Tuning a minibinder against a PIN-like protein

The target is a DUF5615 family PIN-like protein from Rubrivirga: MRVLLDENVPRKLKREFSSEHEVVTVQEHGWSGVLNGELLRAADAEFEAFVTLDRGIEYQQDRSRLTLRVVIIRAFSDKLEDLVPLAPSVQVALARLAPGGLAHVSG

The starting design is a 73-residue minibinder: MAKITQDGPNAIRVKLHVKKVSYNIIYVGPDPEKRFKDALDDAKYIARKKGLDEEEVKEVEEEIRRAYEEYLQ

The two are predicted to dock like this:
């Protein structure tokens, strides 16, 4: 699955994804600083899923026309050591989500 | 109206339709009590962000708790 990691997700988290996924960060894709509304619309054209720490996505953005899957990670902190243990659940969420679906992942 | 169903061994699906709050979200994680607590917190969070007052937020909470009790049966 082609997966975009939001700017607030440490790039080293990419290492935790199975090789079947093509994981790219917002920074690596050249979209640093793009606001969530425009970011989600741009991501919908090129990616199958978006992974973020920003819970505001569900209420702030109209995703009804998008097929992009969204995974919100609910971690203790934004530090890599708190996100690595959640990577298996992120991949479970990616496997369960239909296009346009939303999941929350926690420990 | 709220409904909770199993969506695999480590996930629940929560469908919620109360006033301005309408969503269909999966909560994934190994601890079933943590999944429910996250879903409940999220429902209240979204309700507040959509402008529901605290009495309306309490109604949302009661709907989620009722749905969870039914799910556990």
């Amino acid at each position: 699955m082609r997966v975009l990691l939001d700017e607030n997700v440490p790039r080293k988290l990419k290492r935790e994804f199975s090789s079947e996924h093509e994981v790219v960060t917002v920074q690596e894709h050249g979209w640093s600083g793009v606001l969530n509304g425009e970011l989600l619309r741009a991501a919908d054209a090129e990616f199958e899923a978006f992974v973020t720490l920003d819970r505001g996505i569900e209420y702030q953005q109209d995703r009804s026309r998008l097929t992009l899957r969204v995974v919100i990670i609910r971690a203790f902190s934004d530090k890599l050591e708190d996100l690595v243990p959640l990577a298996p659940s992120v991949q479970v969420a990616l496997a369960r989500l239909a296009p346009g679906g939303l999941a929350h992942v926690s420990g | 109206m709220a409904k909770i169903t199993q969506d695999g061994p480590n996930a629940i699906r929560v469908k919620l339709h109360v006033k301005k709050v309408s969503y269909n979200i999966i909560y994934v994680g190994p601890d079933p009590e943590k999944r429910f607590k996250d879903a409940l917190d999220d429902a209240k969070y979204i309700a507040r962000k959509k402008g529901l007052d605290e009495e309306e937020v309490k109604e949302v909470e009661e709907e989620i708790r009722r749905a969870y009790e039914e799910y556990l049966q």

The binder's third strand lies alongside a strand of the target, with I26 and V28 making backbone hydrogen bonds to the stretch from L102 to S106. On one side, V28 meets the target's helical residues S89, V92 and A93. On the other, the binder's first helix faces a more polar patch formed by R55, E58, Y59, R74 and H104. Throughout, residues numbered below 50 belong to the binder and the rest to the target.

Nothing here is measured: the structures are computed, and each effect on binding reflects how a model judges the interface. Every mutant is made from, and compared with, the best design so far, called the parent.

1. What's the binding verdict on K49E? Prediction: unfavorable, with weaker binding. K49, on the first helix, rests against the target's Y59, while glutamate finds no lasting partner. Along the same helix, D41 loses its salt bridges to R55 and R74, and Y45 leaves R55. The swap seems to unsettle this whole face, and K49 stays.

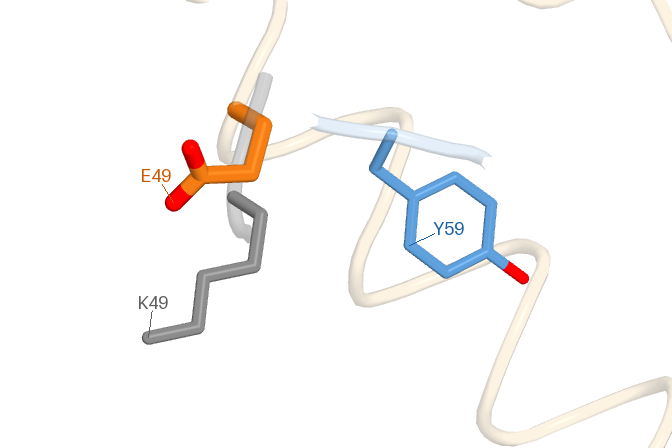
The K49E swap near Y59, with the old side chain in gray, the new one in orange and target residues in blue. In every panel, a dashed line is a polar contact in that particular model; the text goes by what most predictions agree on, which may be fewer bonds.

2. Does the D42N mutant bind more tightly than the parent? Prediction: yes, it does. In the middle of the helix, aspartate forms a salt bridge with the target's R74 and a hydrogen bond with H104. Asparagine gives up the salt bridge, keeps H104 and adds a hydrogen bond to E58, while the binder's I46 gains contact with Y59. A neutral amide that can donate hydrogen bonds probably suits the acidic E58 better than another negative charge does. This mutant becomes the parent.

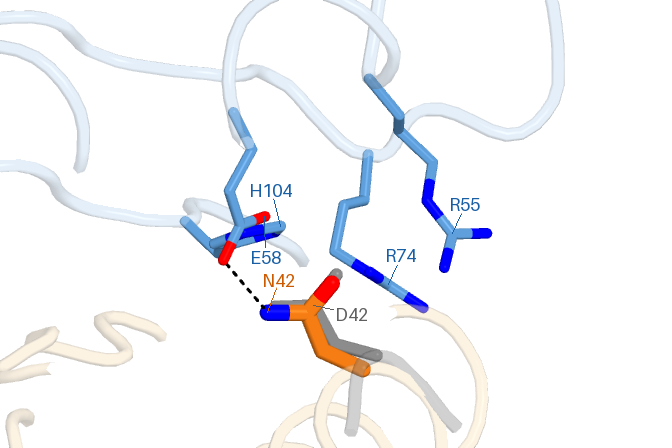
D42N among the target's R55, E58, R74 and H104.

3. Do N42D and Y45N together improve binding? Prediction: no, binding is worse. The restored aspartate recovers the R74 salt bridge but sits close to the like charge of E58. One helical turn away, asparagine at 45 still touches Y59 but no longer reaches R55. D41's salt bridges and D38's hydrogen bond to S106 also disappear. Undoing the previous swap probably accounts for some of the loss, leaving the share of Y45N unclear.

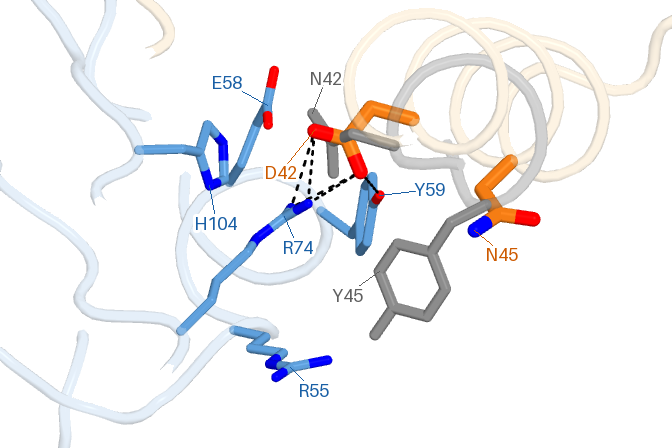
N42D and Y45N with the target's R55, E58, Y59, R74 and H104.

4. Were the binder to carry I25L and V28I, how would it fare? Prediction: likely far worse than the parent. Both swaps are on the pairing strand. Leucine at 25 touches the target's L102 just as isoleucine does. Isoleucine at 28 keeps valine's backbone bonds and its contacts with S89, V92 and A93, and adds V105. These contacts don't explain the drop. Crowding at 28 is possible, but neither swap is tested alone.

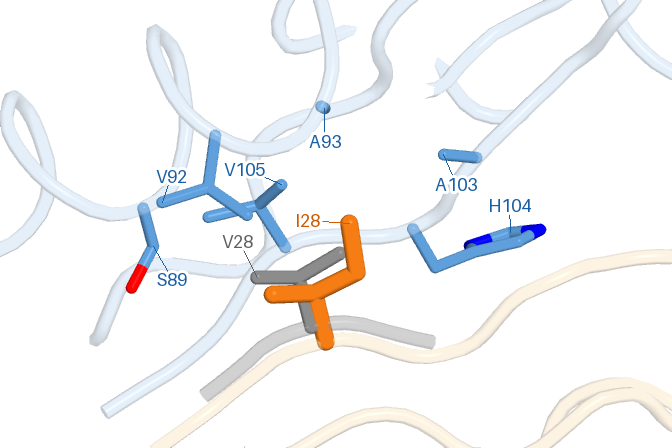
V28I beside the target's S89, V92, A93 and V105.

5. What's the verdict on Y27E with K49L? Prediction: strongly unfavorable, with much weaker binding. On the strand, glutamate still touches the target's H104 and adds a hydrogen bond to it. On the helix, leucine keeps the contact with Y59. The contacts offer no clear cause. Replacing an aromatic ring with a charge that is costly to shield from water may hurt, though K49L could contribute too.

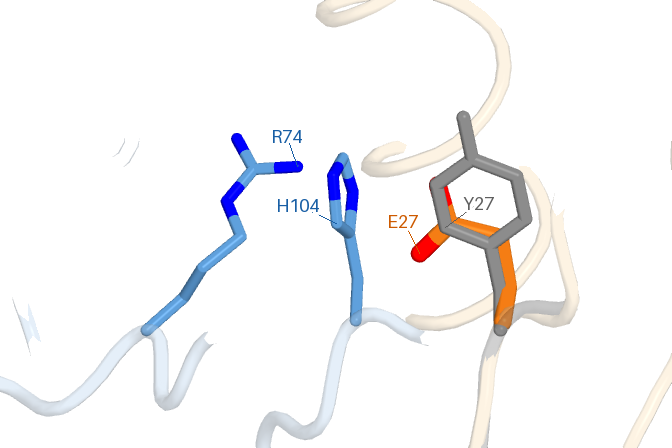
Y27E near the target's R74 and H104.

6. Does a mutant with I26M and Y27F hold the target more tightly than the parent? Prediction: yes, binding is tighter. Methionine at 26 preserves the strand pairing and the contacts with the target's L97 and A103, and also reaches R96. Phenylalanine lies against H104 as tyrosine does, minus the hydroxyl. The binder's D7 gains a salt bridge to R96 as well. Better nonpolar packing is a plausible reason, although the credit can't be divided. Both swaps carry forward.

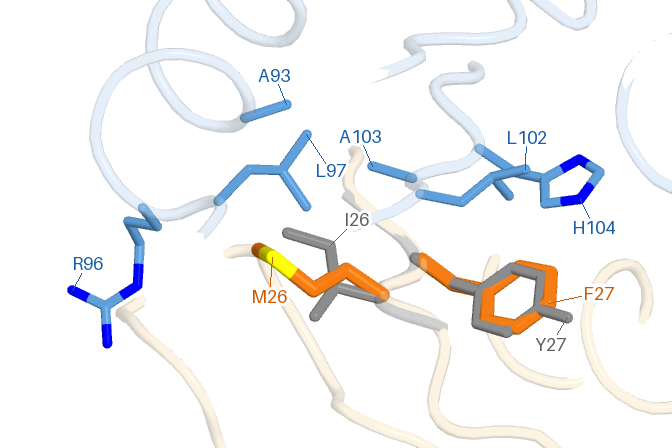
I26M and Y27F with the target's R96, L97, A103 and H104.

7. Does I25V make the binder bind better? Prediction: no, binding stays about the same. Isoleucine touches the target's E58 and L102, and the shorter valine reaches only L102. The E58 contact from this strand position apparently adds little. The parent keeps I25.

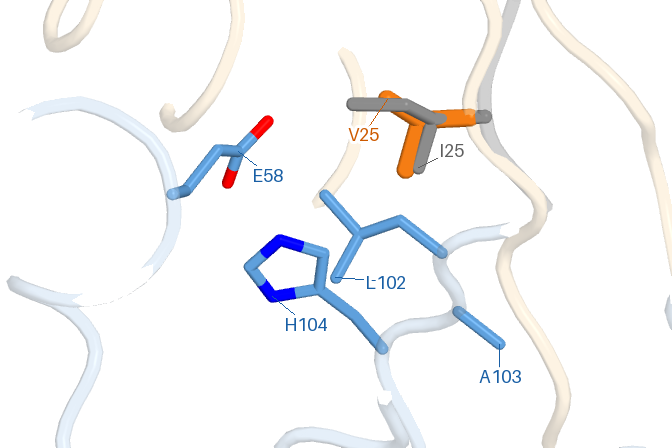
I25V near the target's E58 and L102.

8. How would the binder fare with D31E and D38E? Prediction: likely worse than the parent. D31, in a loop, only grazes the target's G107, and its replacement makes no persistent contact. On the helix, the longer glutamate at 38 keeps the hydrogen bond to S106 but loses R74, salt bridge included. N42 also loses its hydrogen bond to H104. New bonds from the binder's R35 to S106 and G107 don't appear to compensate. Side-chain length at 38 may matter, though the swaps aren't separated.

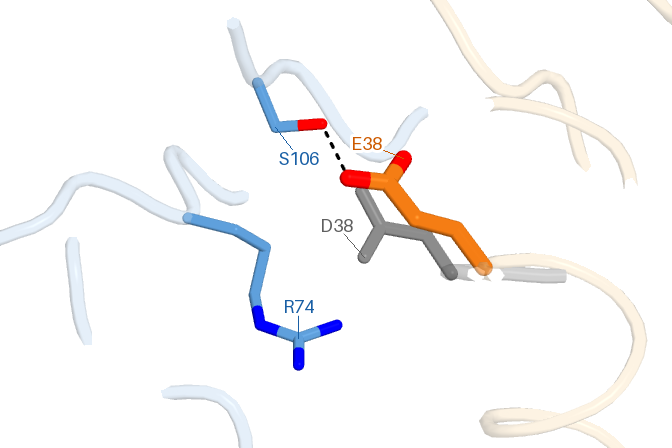
D38E beside the target's R74 and S106.

9. What's the verdict on G8A? Prediction: indifferent, with no real change in binding. Glycine, on the first strand, only brushes the target's R96, and alanine's methyl group settles against it. That small addition seems too little to matter alone, so the parent is unchanged.

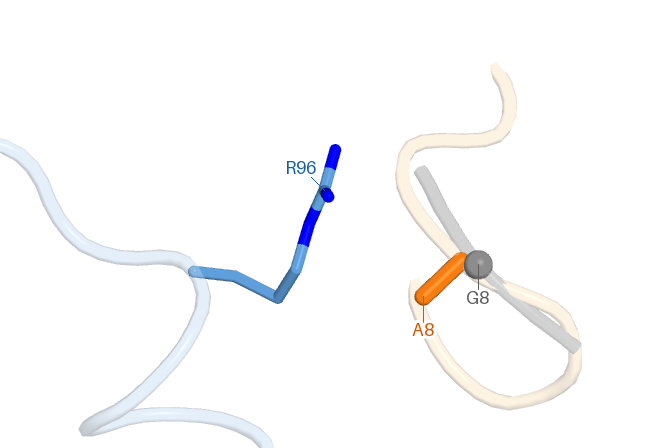
G8A next to the target's R96.

10. Does the mutant combining G8A and M26L bind more tightly than the parent? Prediction: yes, it binds more tightly. A8 again rests against the target's R96. Leucine at 26 has the same partners as methionine, R96, L97 and A103, and the same backbone bonds. Since G8A alone makes no difference, the gain probably comes from M26L or from the combination. Leucine is less flexible and may fill the space at a smaller cost in lost motion. Both swaps join the parent.

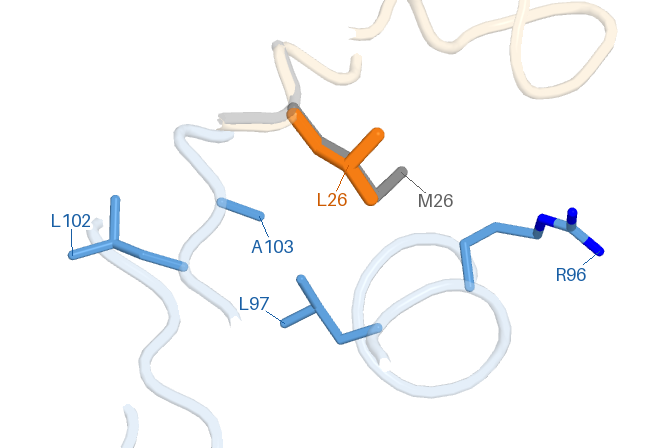
M26L with the target's R96, L97, L102 and A103.

11. Does Y45E improve binding? Prediction: no, it binds worse. Glutamate might seem a natural partner for the target's R55, but in the model it hydrogen bonds to Y59 instead. The tyrosine's contact with R55 goes, as do D41's salt bridges to R55 and R74. The ring may be holding R55 where D41 can reach it. New contacts from the binder's D7 and R13 to R96 apparently don't cover the loss.

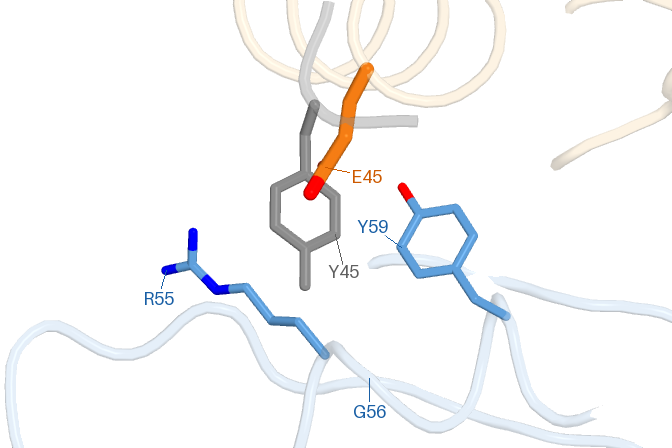
Y45E near the target's R55, G56 and Y59.

12. Were the binder to carry V28T and K34Q, how would it compare? Prediction: likely far worse than the parent. In the parent, V28 nestles against the target's S89, V92 and A93, and K34 on the helix touches S106. The mutant can't be placed on the target with confidence, so its contacts are unknown. Threonine has roughly valine's shape but would bring a hydroxyl into a mostly nonpolar spot. That is a plausible cause, although K34Q can't be ruled out.

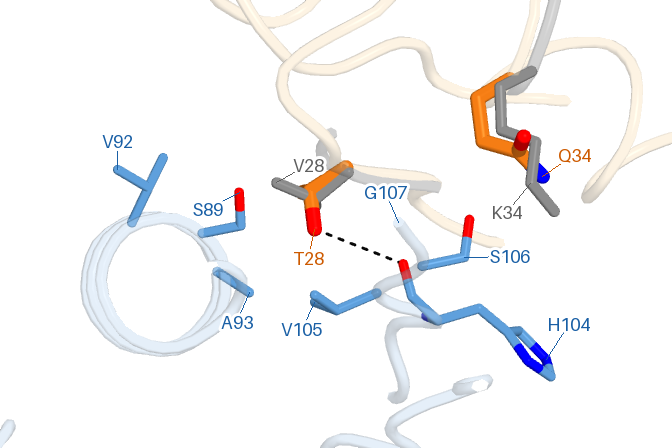
V28T and K34Q with the target's S89, V92, A93 and S106.

13. What's the verdict on L26I with N42T? Prediction: unfavorable, with weaker binding. Isoleucine keeps the strand pairing but loses the target's L97. Threonine trades asparagine's hydrogen bonds to E58 and H104 for a bond to R74. D41 and Y45 both lose R55, and the binder's K34 ends up near the like-charged R74. Each swap gives up contacts, so either could be responsible.

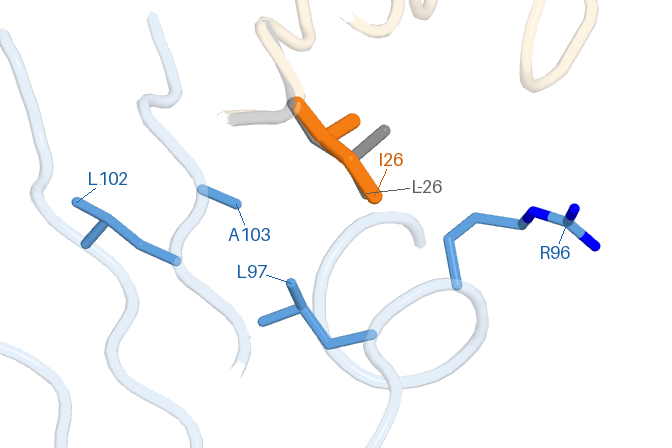
L26I with the target's R96, L97, L102 and A103.

14. Does the T5I mutant bind more tightly than the parent? Prediction: no, binding is essentially unchanged. Position 5 is on the first strand, and neither threonine nor isoleucine stays in touch with the target, which likely explains the indifference. T5 remains.

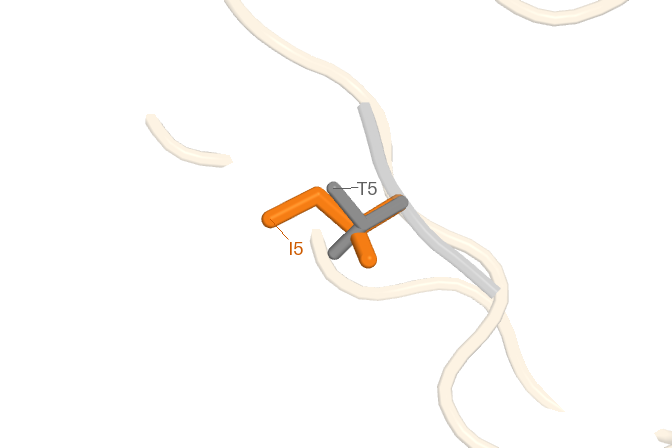
T5I, with no target residue close enough to be drawn.

15. Does Y45Q make for better binding? Prediction: no, binding goes down. Like glutamate, glutamine hydrogen bonds to the target's Y59 and abandons R55. Again D41 loses its salt bridge to R55, and I25 comes away from E58. Because glutamine is neutral, the shared problem is probably the missing ring rather than an added charge.

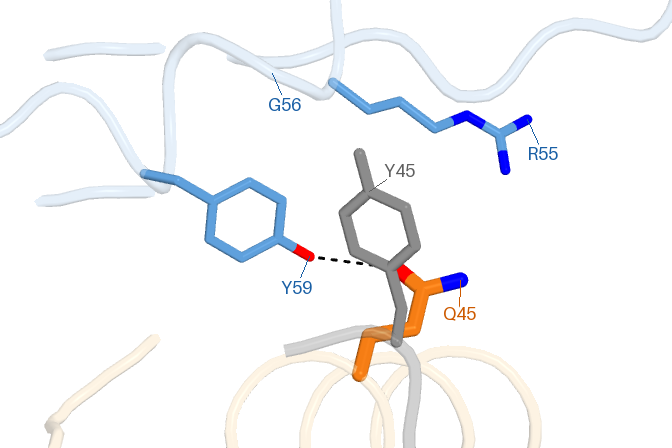
Y45Q near the target's R55, G56 and Y59.

16. How would the binder fare with I25Y and L26V? Prediction: likely far worse than the parent. Tyrosine at 25 keeps the target's E58 and L102 and adds a hydrogen bond to R63. Valine at 26 keeps the backbone bonds and A103 but falls short of R96 and L97, and K34 slips off S106. An underfilled space at 26 is a reasonable suspect, though the bulky tyrosine may also play a part.

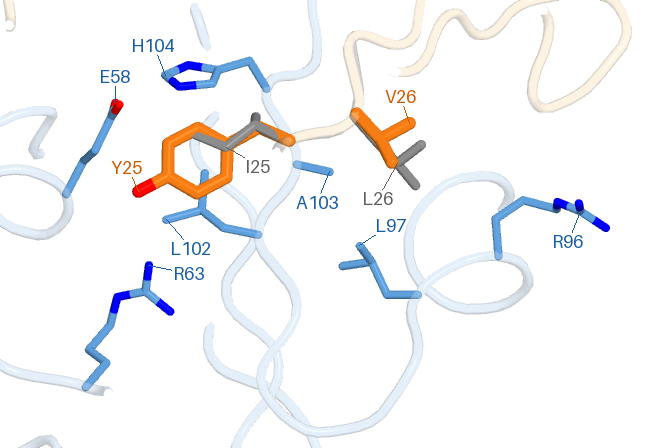
I25Y and L26V with the target's E58, R63, R96, L97, L102 and A103.

17. What's the verdict on N42T alone? Prediction: unfavorable, with weaker binding. Threonine again bonds to the target's R74 in place of E58 and H104. D41 loses its salt bridges, and K34 again sits near R74. This swap is enough to cause a loss without L26I, which supports the idea that position 42 needs asparagine's reach and amide to link E58 and H104.

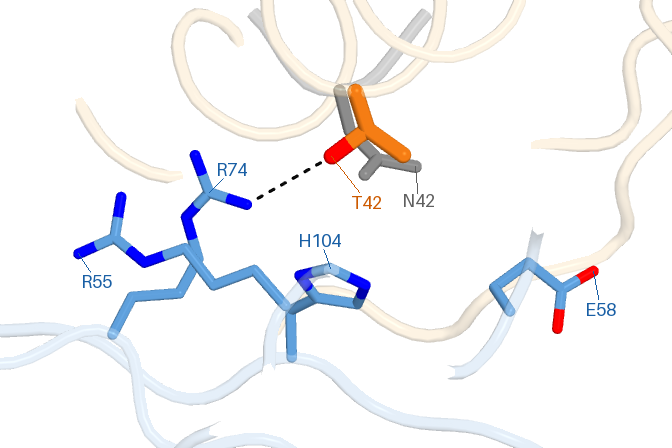
N42T among the target's R55, E58, R74 and H104.

The best design overall is mutant 10, which differs from the start by G8A, I26L, Y27F and D42N. It is predicted to bind far better than the starting design, and its interface is modelled with confidence.

Its sequence is: MAKITQDAPNAIRVKLHVKKVSYNILFVGPDPEKRFKDALDNAKYIARKKGLDEEEVKEVEEEIRRAYEEYLQ

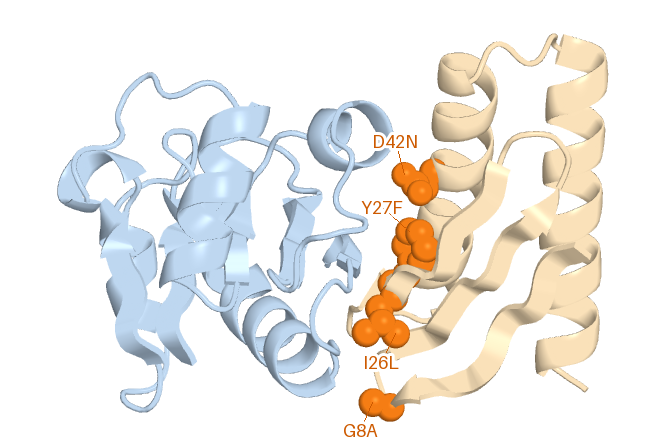
The final complex, with the target in pale blue, the binder in pale orange and side chains that differ from the start as orange spheres.

So what does this target want? The predictions favor a binder strand paired with the target's L102 to S106 and lined with well-fitted nonpolar side chains. That means leucine at 26 to reach R96, L97 and A103, an aromatic ring at 27 against H104, and valine at 28 against S89, V92 and A93. Position 25 accepts isoleucine or valine. Mutants with a larger or more polar residue at 28, a charge at 27 or valine at 26 all fare far worse in the models, though each carries a second swap.

On the helix, the predictions favor asparagine at 42 to link E58 and H104, tyrosine at 45 against R55, and lysine at 49 against Y59. The aspartates at 38 and 41 supply salt bridges to R74 and, from 41, to R55. Avoid aspartate or threonine at 42, glutamate or glutamine at 45, and glutamate at 49. Near R96, the best design has D7 and A8, although the alanine does little alone. Be wary of trading a well-seated side chain for a new hydrogen bond, since several mutants gain one and are still predicted to bind more weakly.